User: The target is ribosomal protein S18 acetylase RimI, from Hyphomicrobiales.

Target sequence: MNADIRPARASDIGALVALENAVFETDRMSRNAFRRMIVSKSASILIAERDGALAGHCVLLLRAGSNKARLYSLAVAPNSGGGLGRALLTAAENAATAKRRKAMRLEVREDNLRAIDLYERNGYRPIGRKPAYYADGADALRYEKPLGVGAPGDSGPPGNGAGTSSP

Starting nanobody, numbered sequentially along the chain: EVQLVESGGGLVQPGGSLRLSCAASGYTFDINLMGWYRQAPGKGREFVAAIRDSGSAGYADSVKGRFTISRDNSKNTVYLQMNSLRAEDTAVYYCAARDLFDPDYEYWGQGTQVTVSS

Predicted structure:
């Protein structure tokens, strides 16, 4: 769990694309998408480095005028060790809270049981289903967690992280 | 505001082909997924195909192998090549785009009619 979590820079784009391609078969973020988001005031890309290598990333969307944030993508390298998914998730939640967002929302494939477990253990609750959400026509489960209000729910044990691009 | 304009619909015989186009204009930074839905008379709107700015595409089972979606990012335009058309493909075809910051599709075109009839 000795990961350094920091904002992504333009120099990270090659590694971000490589990790995206290694983790996801569909709904991958493109090089151009990463480039646009790194310079956007409405997005934040956080990366986790472990042993000098990019081991994970997340993409946080922060639409102006909304009181909600959206975890757009969370990716963790295979066999990167425990706790990295939770660390990225916590960092994203802290960033959203610092931008005065009241809740975090996300979408996840219903068959991604590992990611669902991560979110539920960290205080996310199901709020619905979105049919044909992914490019292959698969449905998404939708989750939400309140942010920044008496957050006593930080006591859950860490688990191995899992990533799913959330286009 | 994003606007979507479809074109390319028409009347075609069974087994024929059509190519639909959807041009997006306005503030297109917020669009990462574009696609096609269709609505036959008396039926609900159904998913046909979608494509990301990366070129990653997906299709409904009913059109796999017959329809191909493609995207020209320099023109913010999506195409649907429809081959081997059948009577059941008759519908109004709607272009749709997903807002990057809101998971629901927020932008829809006005639709273009495709009629497959002998």
């Amino acid at each position: 769990m000795n990961a350094d979590i920091r904002p992504a820079r333009a120099s990270d784009i090659g590694a971000l694309v490589a990790l995206e391609n290694a983790v996801f078969e569909t709904d991958r973020m493109s090089r151009n998408a990463f480039r646009r988001m790194i310079v956007s005031k409405s997005a934040s890309i956080l990366i986790a480095e472990r042993d000098g290598a990019l081991a994970g990333h997340c993409v946080l969307l922060l639409r102006a005028g909304s009181n909600k944030a959206r975890l757009y993508s969370l990716a963790v390298a295979p066999n990167s060790g425990g706790g990295l998914g939770r660390a990225l998730l916590t960092a994203a939640e802290n960033a959203a809270t610092a931008k005065r967002r009241k809740a975090m929302r996300l979408e996840v494939r219903e068959d991604n049981l590992r990611a669902i477990d991560l979110y539920e253990r960290n205080g996310y609750r199901p709020i619905g289903r979105k049919p044909a959400y992914y490019a292959d026509g698969a449905d998404a489960l939708r989750y939400e967690k309140p942010l920044g209000v008496g957050a006593p729910g930080d006591s859950g044990p860490p688990g191995n992280g899992a990533g799913t691009s959330s286009p | 505001e994003v606007q979507l304009v479809e074109s390319g619909g028409g009347l075609v015989q069974p087994g024929g082909s059509l190519r639909l186009s959807c041009a997006a204009s306005g503030y297109t930074f917020d669009i990462n997924l574009m696609g096609w839905y269709r609505q036959a008379p008396g039926k609900g709107r159904e998913f046909v195909a979608a494509i990301r700015d990366s070129g990653s595409a997906g299709y409904a089972d009913s059109v796999k192998g017959r329809f191909t979606i493609s995207r020209d990012n320099s023109k913010n335009t999506v195409y649907l090549q429809m081959n081997s058309l059948r009577a059941e493909d008759t519908a109004v075809y709607y272009c749709a785009a997903r807002d990057l910051f809101d998971p629901d599709y927020e932008y829809w075109g006005q639709g273009t009619q495709v009629t497959v009839s002998s």

Advisor: All structures and binding changes here are computed rather than measured, reflecting how a structure prediction model rates each variant's interface.

User: What happens with methionine in place of both Arg98 and Leu100 in the binder's CDR3?

Advisor: Arg98 rests against target Tyr133 and hydrogen-bonds to its backbone. Leu100 contacts target Met37, Leu61 and Tyr72, and its backbone bonds to Arg70. The design ranks lower than the start, which remains the current lead. It has no reliably modelled position, though methionine's inability to replace arginine's hydrogen bond may matter.

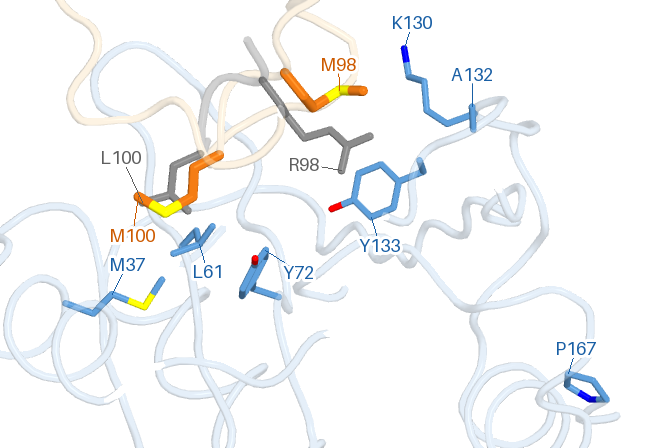
Methionine in place of Arg98 and Leu100, with old side chains gray, new ones orange and target residues, including Met37 and Tyr133, blue. Each close-up shows one of several predicted models, with close polar atoms joined by dashes; some don't hold up in repeat predictions, and the text doesn't count them.

User: What about glycine in place of Ala50, tryptophan in place of Arg52 and leucine in place of Phe101?

Advisor: In CDR2, Ala50 grazes target Ala135, while Arg52 touches it and forms a salt bridge with target Asp27. In CDR3, Phe101 contacts target Ser42, Leu61 and Arg63. Computed binding goes up sharply, making this the current lead. Gly50 gains a backbone-to-backbone hydrogen bond with Ala135, Trp52 lies against Asp27 and bonds to it, and Leu101 meets target Met37. Glycine may let the backbones approach, but no swap can be credited alone.

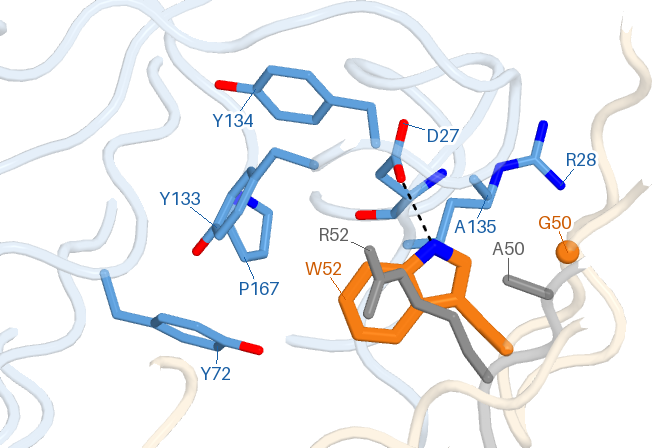
Tryptophan in place of Arg52 and glycine in place of Ala50, with target Asp27 and Ala135.

User: And valine in place of Phe29, with isoleucine in place of Ser54?

Advisor: Phe29, in CDR1, brushes target Asn32 and Arg36. Ser54, in CDR2, touches target Ser30 and bonds to the target's Arg28 backbone. The pair is predicted to be very damaging. No dependable complex emerges, but isoleucine may fit poorly where a small hydroxyl sits.

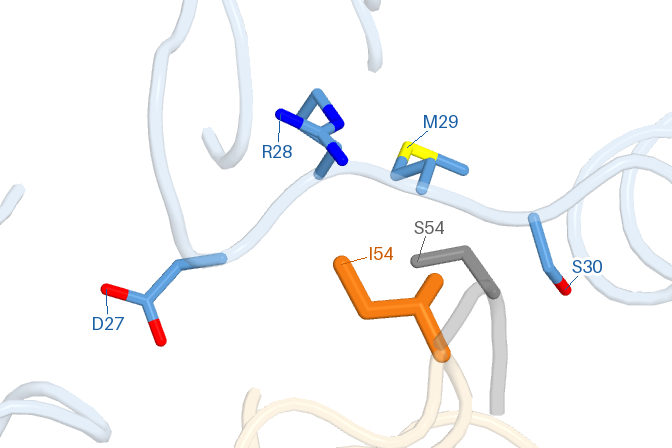
Isoleucine in place of Ser54, with target Arg28 and Ser30.

User: How does glutamate in place of both Asp30 and Pro103 fare?

Advisor: Asp30, in CDR1, forms a salt bridge with target Arg36, and Pro103, in CDR3, nestles against target Leu61, Arg70 and Tyr72. This design comes out far behind in the prediction. Its placement is uncertain; losing proline's rigid, nonpolar ring could unsettle the loop.

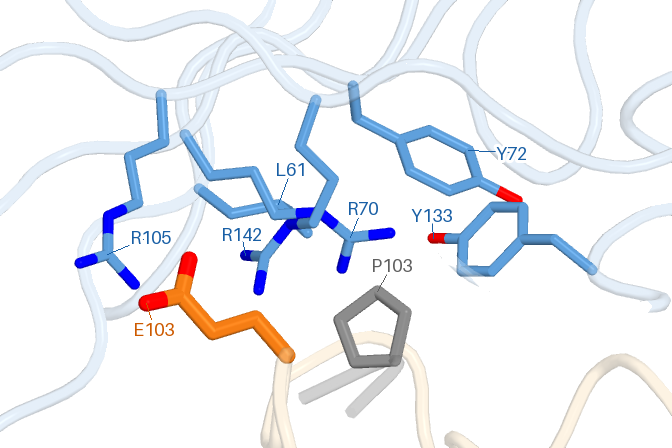
Glutamate in place of Pro103, with target Leu61, Arg70 and Tyr72.

User: What about histidine in place of Arg98 and tyrosine in place of Leu100?

Advisor: Arg98 still holds target Tyr133, while Leu100 now lies against the target helix at Ala33, Arg36 and Met37. The swaps are predicted to impair binding severely. The new contacts are unresolved, but histidine may be too short or tyrosine too bulky.

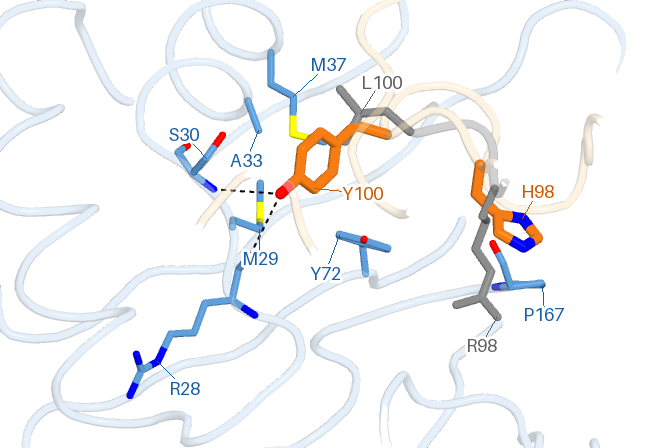
Histidine in place of Arg98 and tyrosine in place of Leu100, with target Ala33, Met37 and Tyr72.

User: And lysine in place of Asn32, glutamate in place of Ser56 and glutamine in place of Pro103?

Advisor: Binder Asn32 hydrogen-bonds to target Tyr72, and Ser56 to the target's Asp27 backbone. Pro103 covers the patch around target Leu61. Computed binding drops steeply. Without a trustworthy structure the cause is unclear, though losing proline is again a suspect.

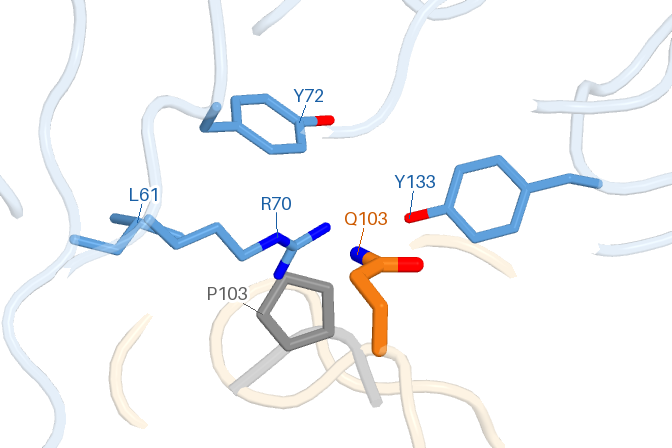
Glutamine in place of Pro103, with target Leu61, Arg70, Tyr72 and Tyr133.

User: What comes of glutamate in place of Asp30 and aspartate in place of Glu106?

Advisor: Asp30 pairs with target Arg36, and Glu106, in CDR3, just reaches target Lys130. The design ranks far lower. Glu30 keeps the salt bridge, but Asp106 has no stable contact, binder Arg98 sits near the similarly charged Lys130, and binder Ser54 loses its hydrogen bond. Repulsion may contribute, though these changes hardly explain so large a drop.

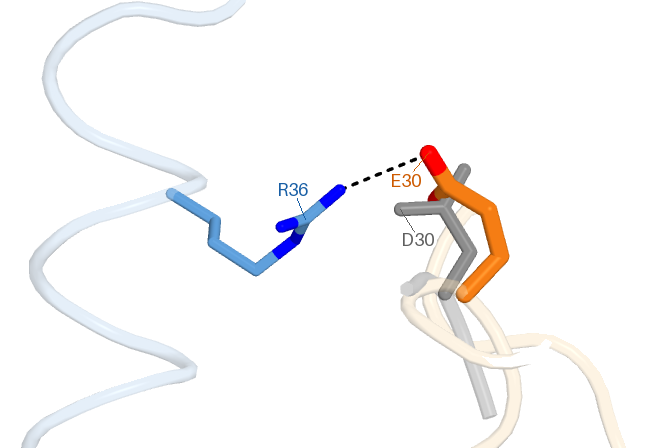
Glutamate in place of Asp30, with target Arg36.

User: How about threonine in place of Asp53 and tyrosine in place of Leu100?

Advisor: Asp53, in CDR2, hydrogen-bonds to target Ser30, and Leu100 leans on the target helix. The prediction puts this pair far behind. No reliable arrangement appears. Both designs with Tyr100 fare badly, suggesting a poor fit, but neither isolates it.

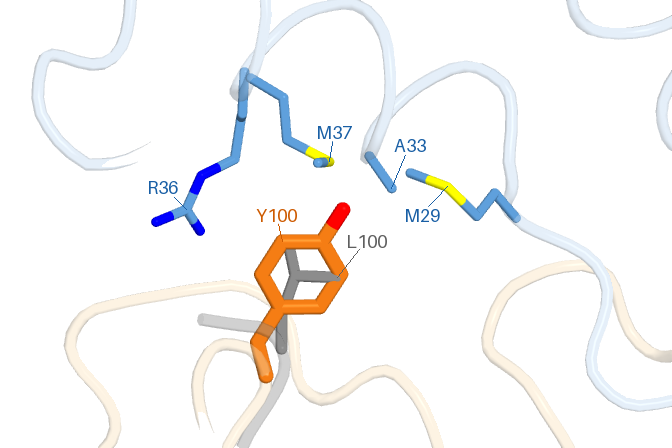
Tyrosine in place of Leu100, with target Ala33, Arg36 and Met37.

User: And threonine in place of Trp52, with glutamate in place of Ser56?

Advisor: Trp52 contacts and hydrogen-bonds to target Asp27, whose backbone bonds to Ser56. The pair is predicted to improve binding and gives the current lead. Thr52 only skims target Asp27 and Ala135, and binder Gly50 and Ser54 lose their hydrogen bonds. However, Glu56 bonds to the backbone of target Asp27 and Arg28 and forms a salt bridge with Arg28, which may outweigh those losses.

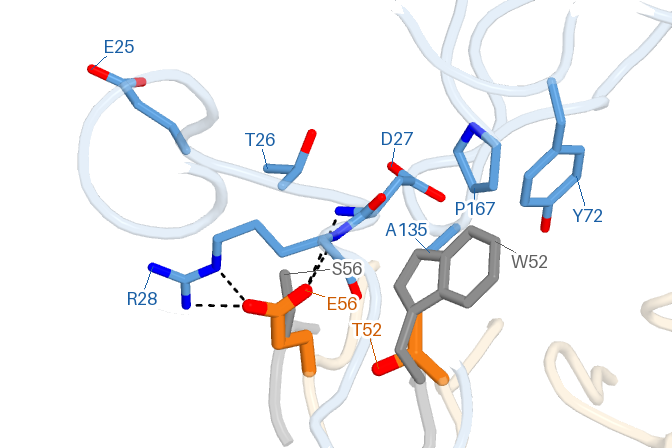
Threonine in place of Trp52 and glutamate in place of Ser56, with target Asp27, Arg28 and Ala135.

User: What about lysine in place of both Thr52 and Tyr105?

Advisor: Thr52 lightly touches target Asp27 and Ala135, while Tyr105, in CDR3, has no lasting contact. This design ranks higher and becomes the current lead. Lys52 touches target Ala135 and Pro167, and hydrogen-bonds to target Ser166 and the backbone of Arg28 and Pro167. Binder Glu56 loses its salt bridge. Lys105 finds no steady partner, so the reach of Lys52 is the likelier cause, although the target's tail may be flexible.

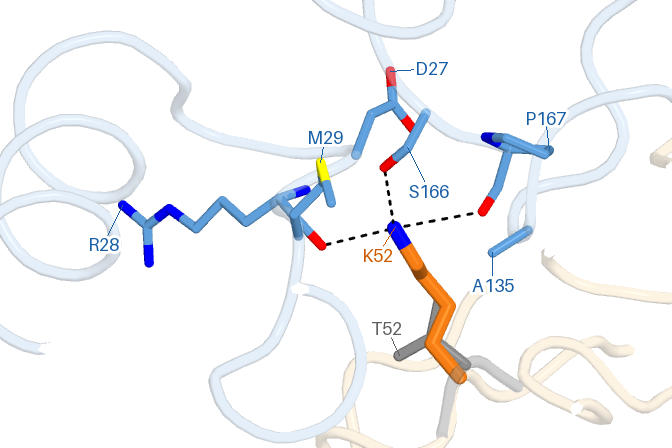
Lysine in place of Thr52, with target Arg28, Ala135, Ser166 and Pro167.

User: What follows from alanine in place of Gly50 and tyrosine in place of Asp102?

Advisor: Gly50 has its backbone bond to target Ala135 again, and Asp102, in CDR3, forms a salt bridge with target Arg63. Computed binding goes down. Ala50 simply rests against Ala135, while Tyr102 touches Arg63 and bonds to target Ser42. These contacts probably fail to replace the backbone bond and charge pair.

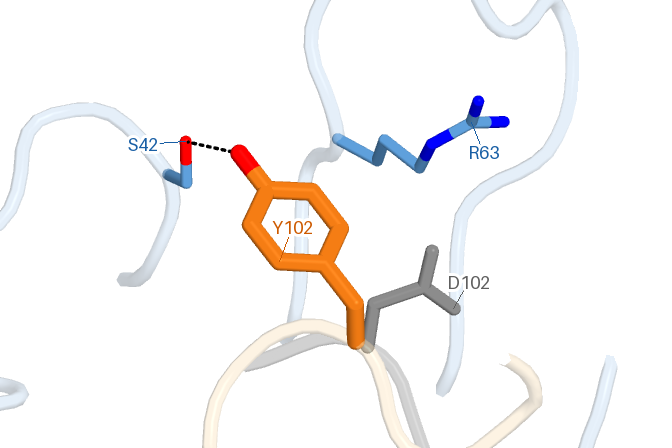
Tyrosine in place of Asp102, with target Ser42 and Arg63.

User: And phenylalanine in place of Tyr27, with threonine in place of Tyr59?

Advisor: Tyr27, in CDR1, grazes target Arg36, and Tyr59, in CDR2, grazes target Asp136. The swaps are predicted to be tolerated without gain, so the current lead stays. Phe27 has no stable contact and Thr59 still only brushes Asp136, suggesting both positions are peripheral.

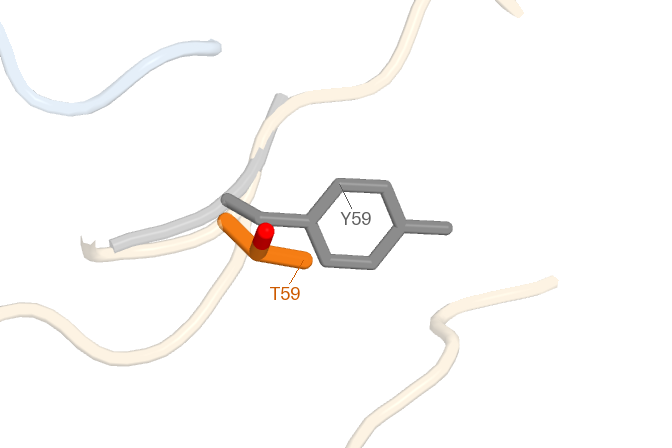
Threonine in place of Tyr59, with no target residue close enough to draw.

User: How about aspartate in place of Asn32, phenylalanine in place of Gly58 and isoleucine in place of Leu100?

Advisor: Binder Asn32 skims target Tyr72 and Pro167, Gly58 skims target Ala135 and Asp136, and Leu100 sits on the helix. The design ranks much lower. Asp32 brushes Tyr72 and Phe58 presses against Ala135 and Asp136, but Ile100 keeps only target Met37. Binder Asp53 and Glu56 lose hydrogen bonds. Added bulk may displace CDR2, or isoleucine's branching may suit the helix poorly.

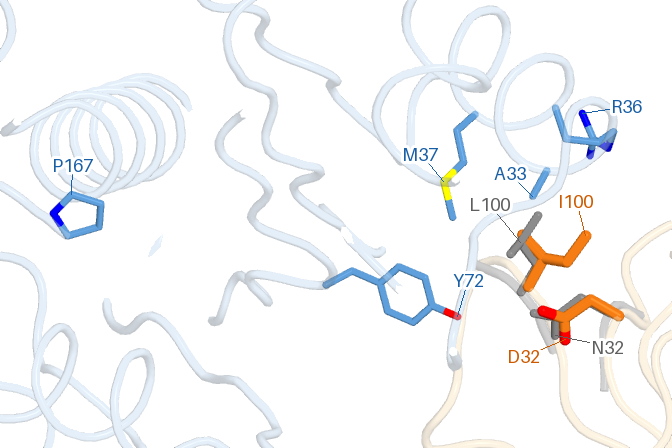
Isoleucine in place of Leu100 and aspartate in place of Asn32, with target Met37, Tyr72 and Pro167.

User: What about leucine in place of Tyr27, asparagine in place of Ser54 and serine in place of Pro103?

Advisor: Tyr27 and Ser54 lightly touch target Arg36 and Ser30, respectively. Pro103 contacts target Leu61, Arg70, Tyr72 and Tyr133. The combination is predicted to impair binding. Leu27 lacks a steady contact, Asn54 rests on Ser30, and Ser103 hydrogen-bonds to Arg70, probably a poor exchange for proline's broad packing.

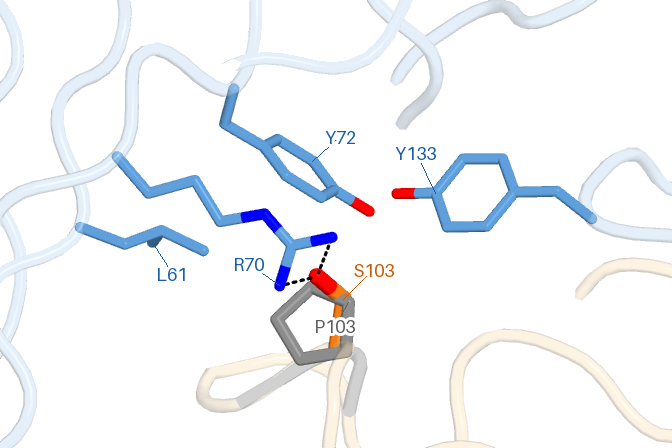
Serine in place of Pro103, with target Leu61, Arg70, Tyr72 and Tyr133.

User: And alanine in place of Arg98, with proline in place of Leu100?

Advisor: Arg98 bonds to target Tyr133, and Leu100 contacts the target helix. Computed binding falls a long way. The complex cannot be modelled with confidence, but alanine lacks arginine's reach and proline may distort CDR3.

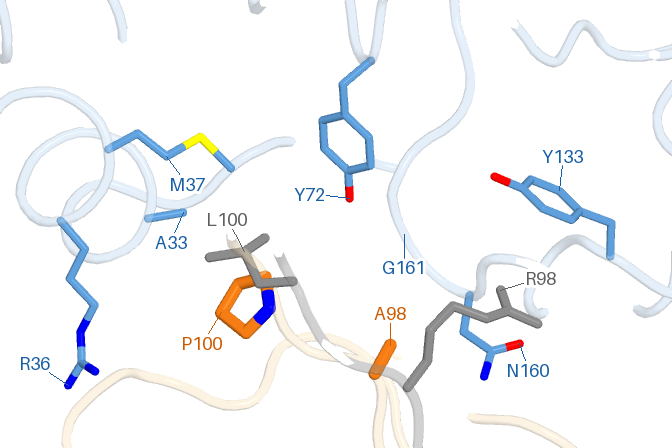
Alanine in place of Arg98 and proline in place of Leu100, with target Arg36, Met37 and Tyr133.

User: What happens with alanine in place of Gly50 and serine in place of Glu56?

Advisor: Gly50 bonds to the target's Ala135 backbone. Glu56 touches target Thr26 and bonds to the Asp27 backbone, near that residue's negative charge. Restoring these starting residues is predicted to be damaging. Ala50 again touches Ala135 without the bond, and Ser56 has no steady partner. Either loss could be responsible, despite new hydrogen bonds from binder Asn32 and Lys52.

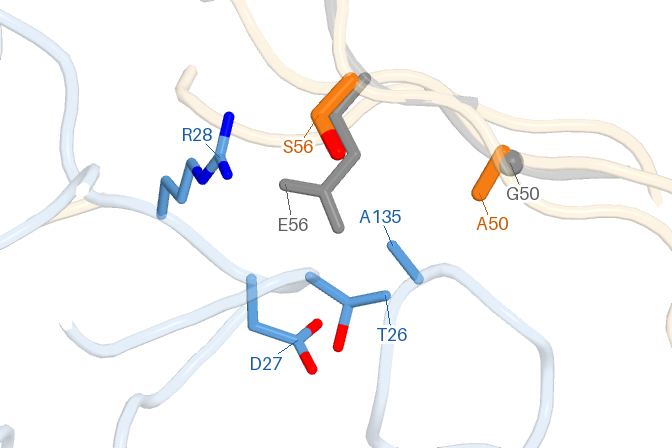
Alanine in place of Gly50 and serine in place of Glu56, with target Thr26, Asp27 and Ala135.

User: How about tryptophan in place of Leu100 and glutamine in place of Asp102?

Advisor: Leu100 contacts target Ala33, Arg36 and Met37, and Asp102 pairs with target Arg63. This design comes out behind in the prediction. Trp100 spreads across target Arg36, Met37, Ala43, Leu61 and Tyr72, and its backbone bonds to Arg70. Gln102 touches Arg63 without a salt bridge, binder Asp30 loses its own, and binder Leu101 leaves target Met37 and Ser40. The larger ring apparently cannot offset those losses.

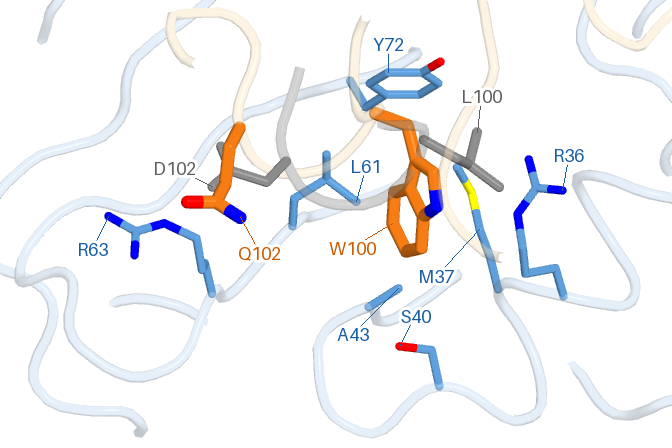
Tryptophan in place of Leu100 and glutamine in place of Asp102, with target Met37, Leu61 and Arg63.

User: Which design is best overall, and what does this target want?

Advisor: The best carries Gly50, Lys52, Glu56, Leu101 and Lys105, and its predicted binding is far better than the start's.

Its sequence: EVQLVESGGGLVQPGGSLRLSCAASGYTFDINLMGWYRQAPGKGREFVAGIKDSGEAGYADSVKGRFTISRDNSKNTVYLQMNSLRAEDTAVYYCAARDLLDPDKEYWGQGTQVTVSS

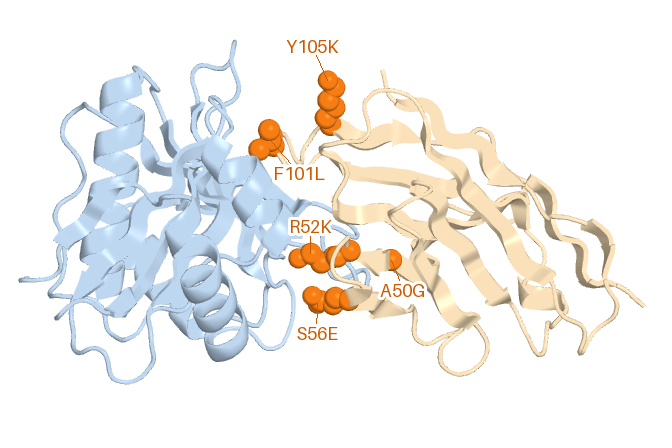
The whole final complex, with the target pale blue, the binder pale orange and side chains that differ from the start as orange spheres.

In CDR3, the predictions favor compact nonpolar residues among charged ones. Leu100 and Leu101 cover the target helix around Met37, and Pro103 fits against target Leu61, Arg70, Tyr72 and Tyr133. Arg98 reaches the target's Tyr133 backbone. Binder acids meet the target's basic residues: Asp102 with Arg63, Asp104 with Arg70, Lys130 and Arg142, and Asp30 of CDR1 with Arg36.

In CDR2, they favor glycine at 50 beside target Ala135, aspartate at 53 for target Ser30, and long polar side chains, lysine at 52 and glutamate at 56, that reach the target's backbone. Framework Tyr37 and Phe47 add aromatic contact with the target loop around Ala132.

The predictions argue against replacing Arg98 or Leu100, putting polar residues at 103, removing the charge at 102, or adding hydrophobic bulk at 54 or 58. Even exchanging the acids at 30 and 106 is computed to be costly. Because every design combines swaps, these preferences for single positions remain inferences.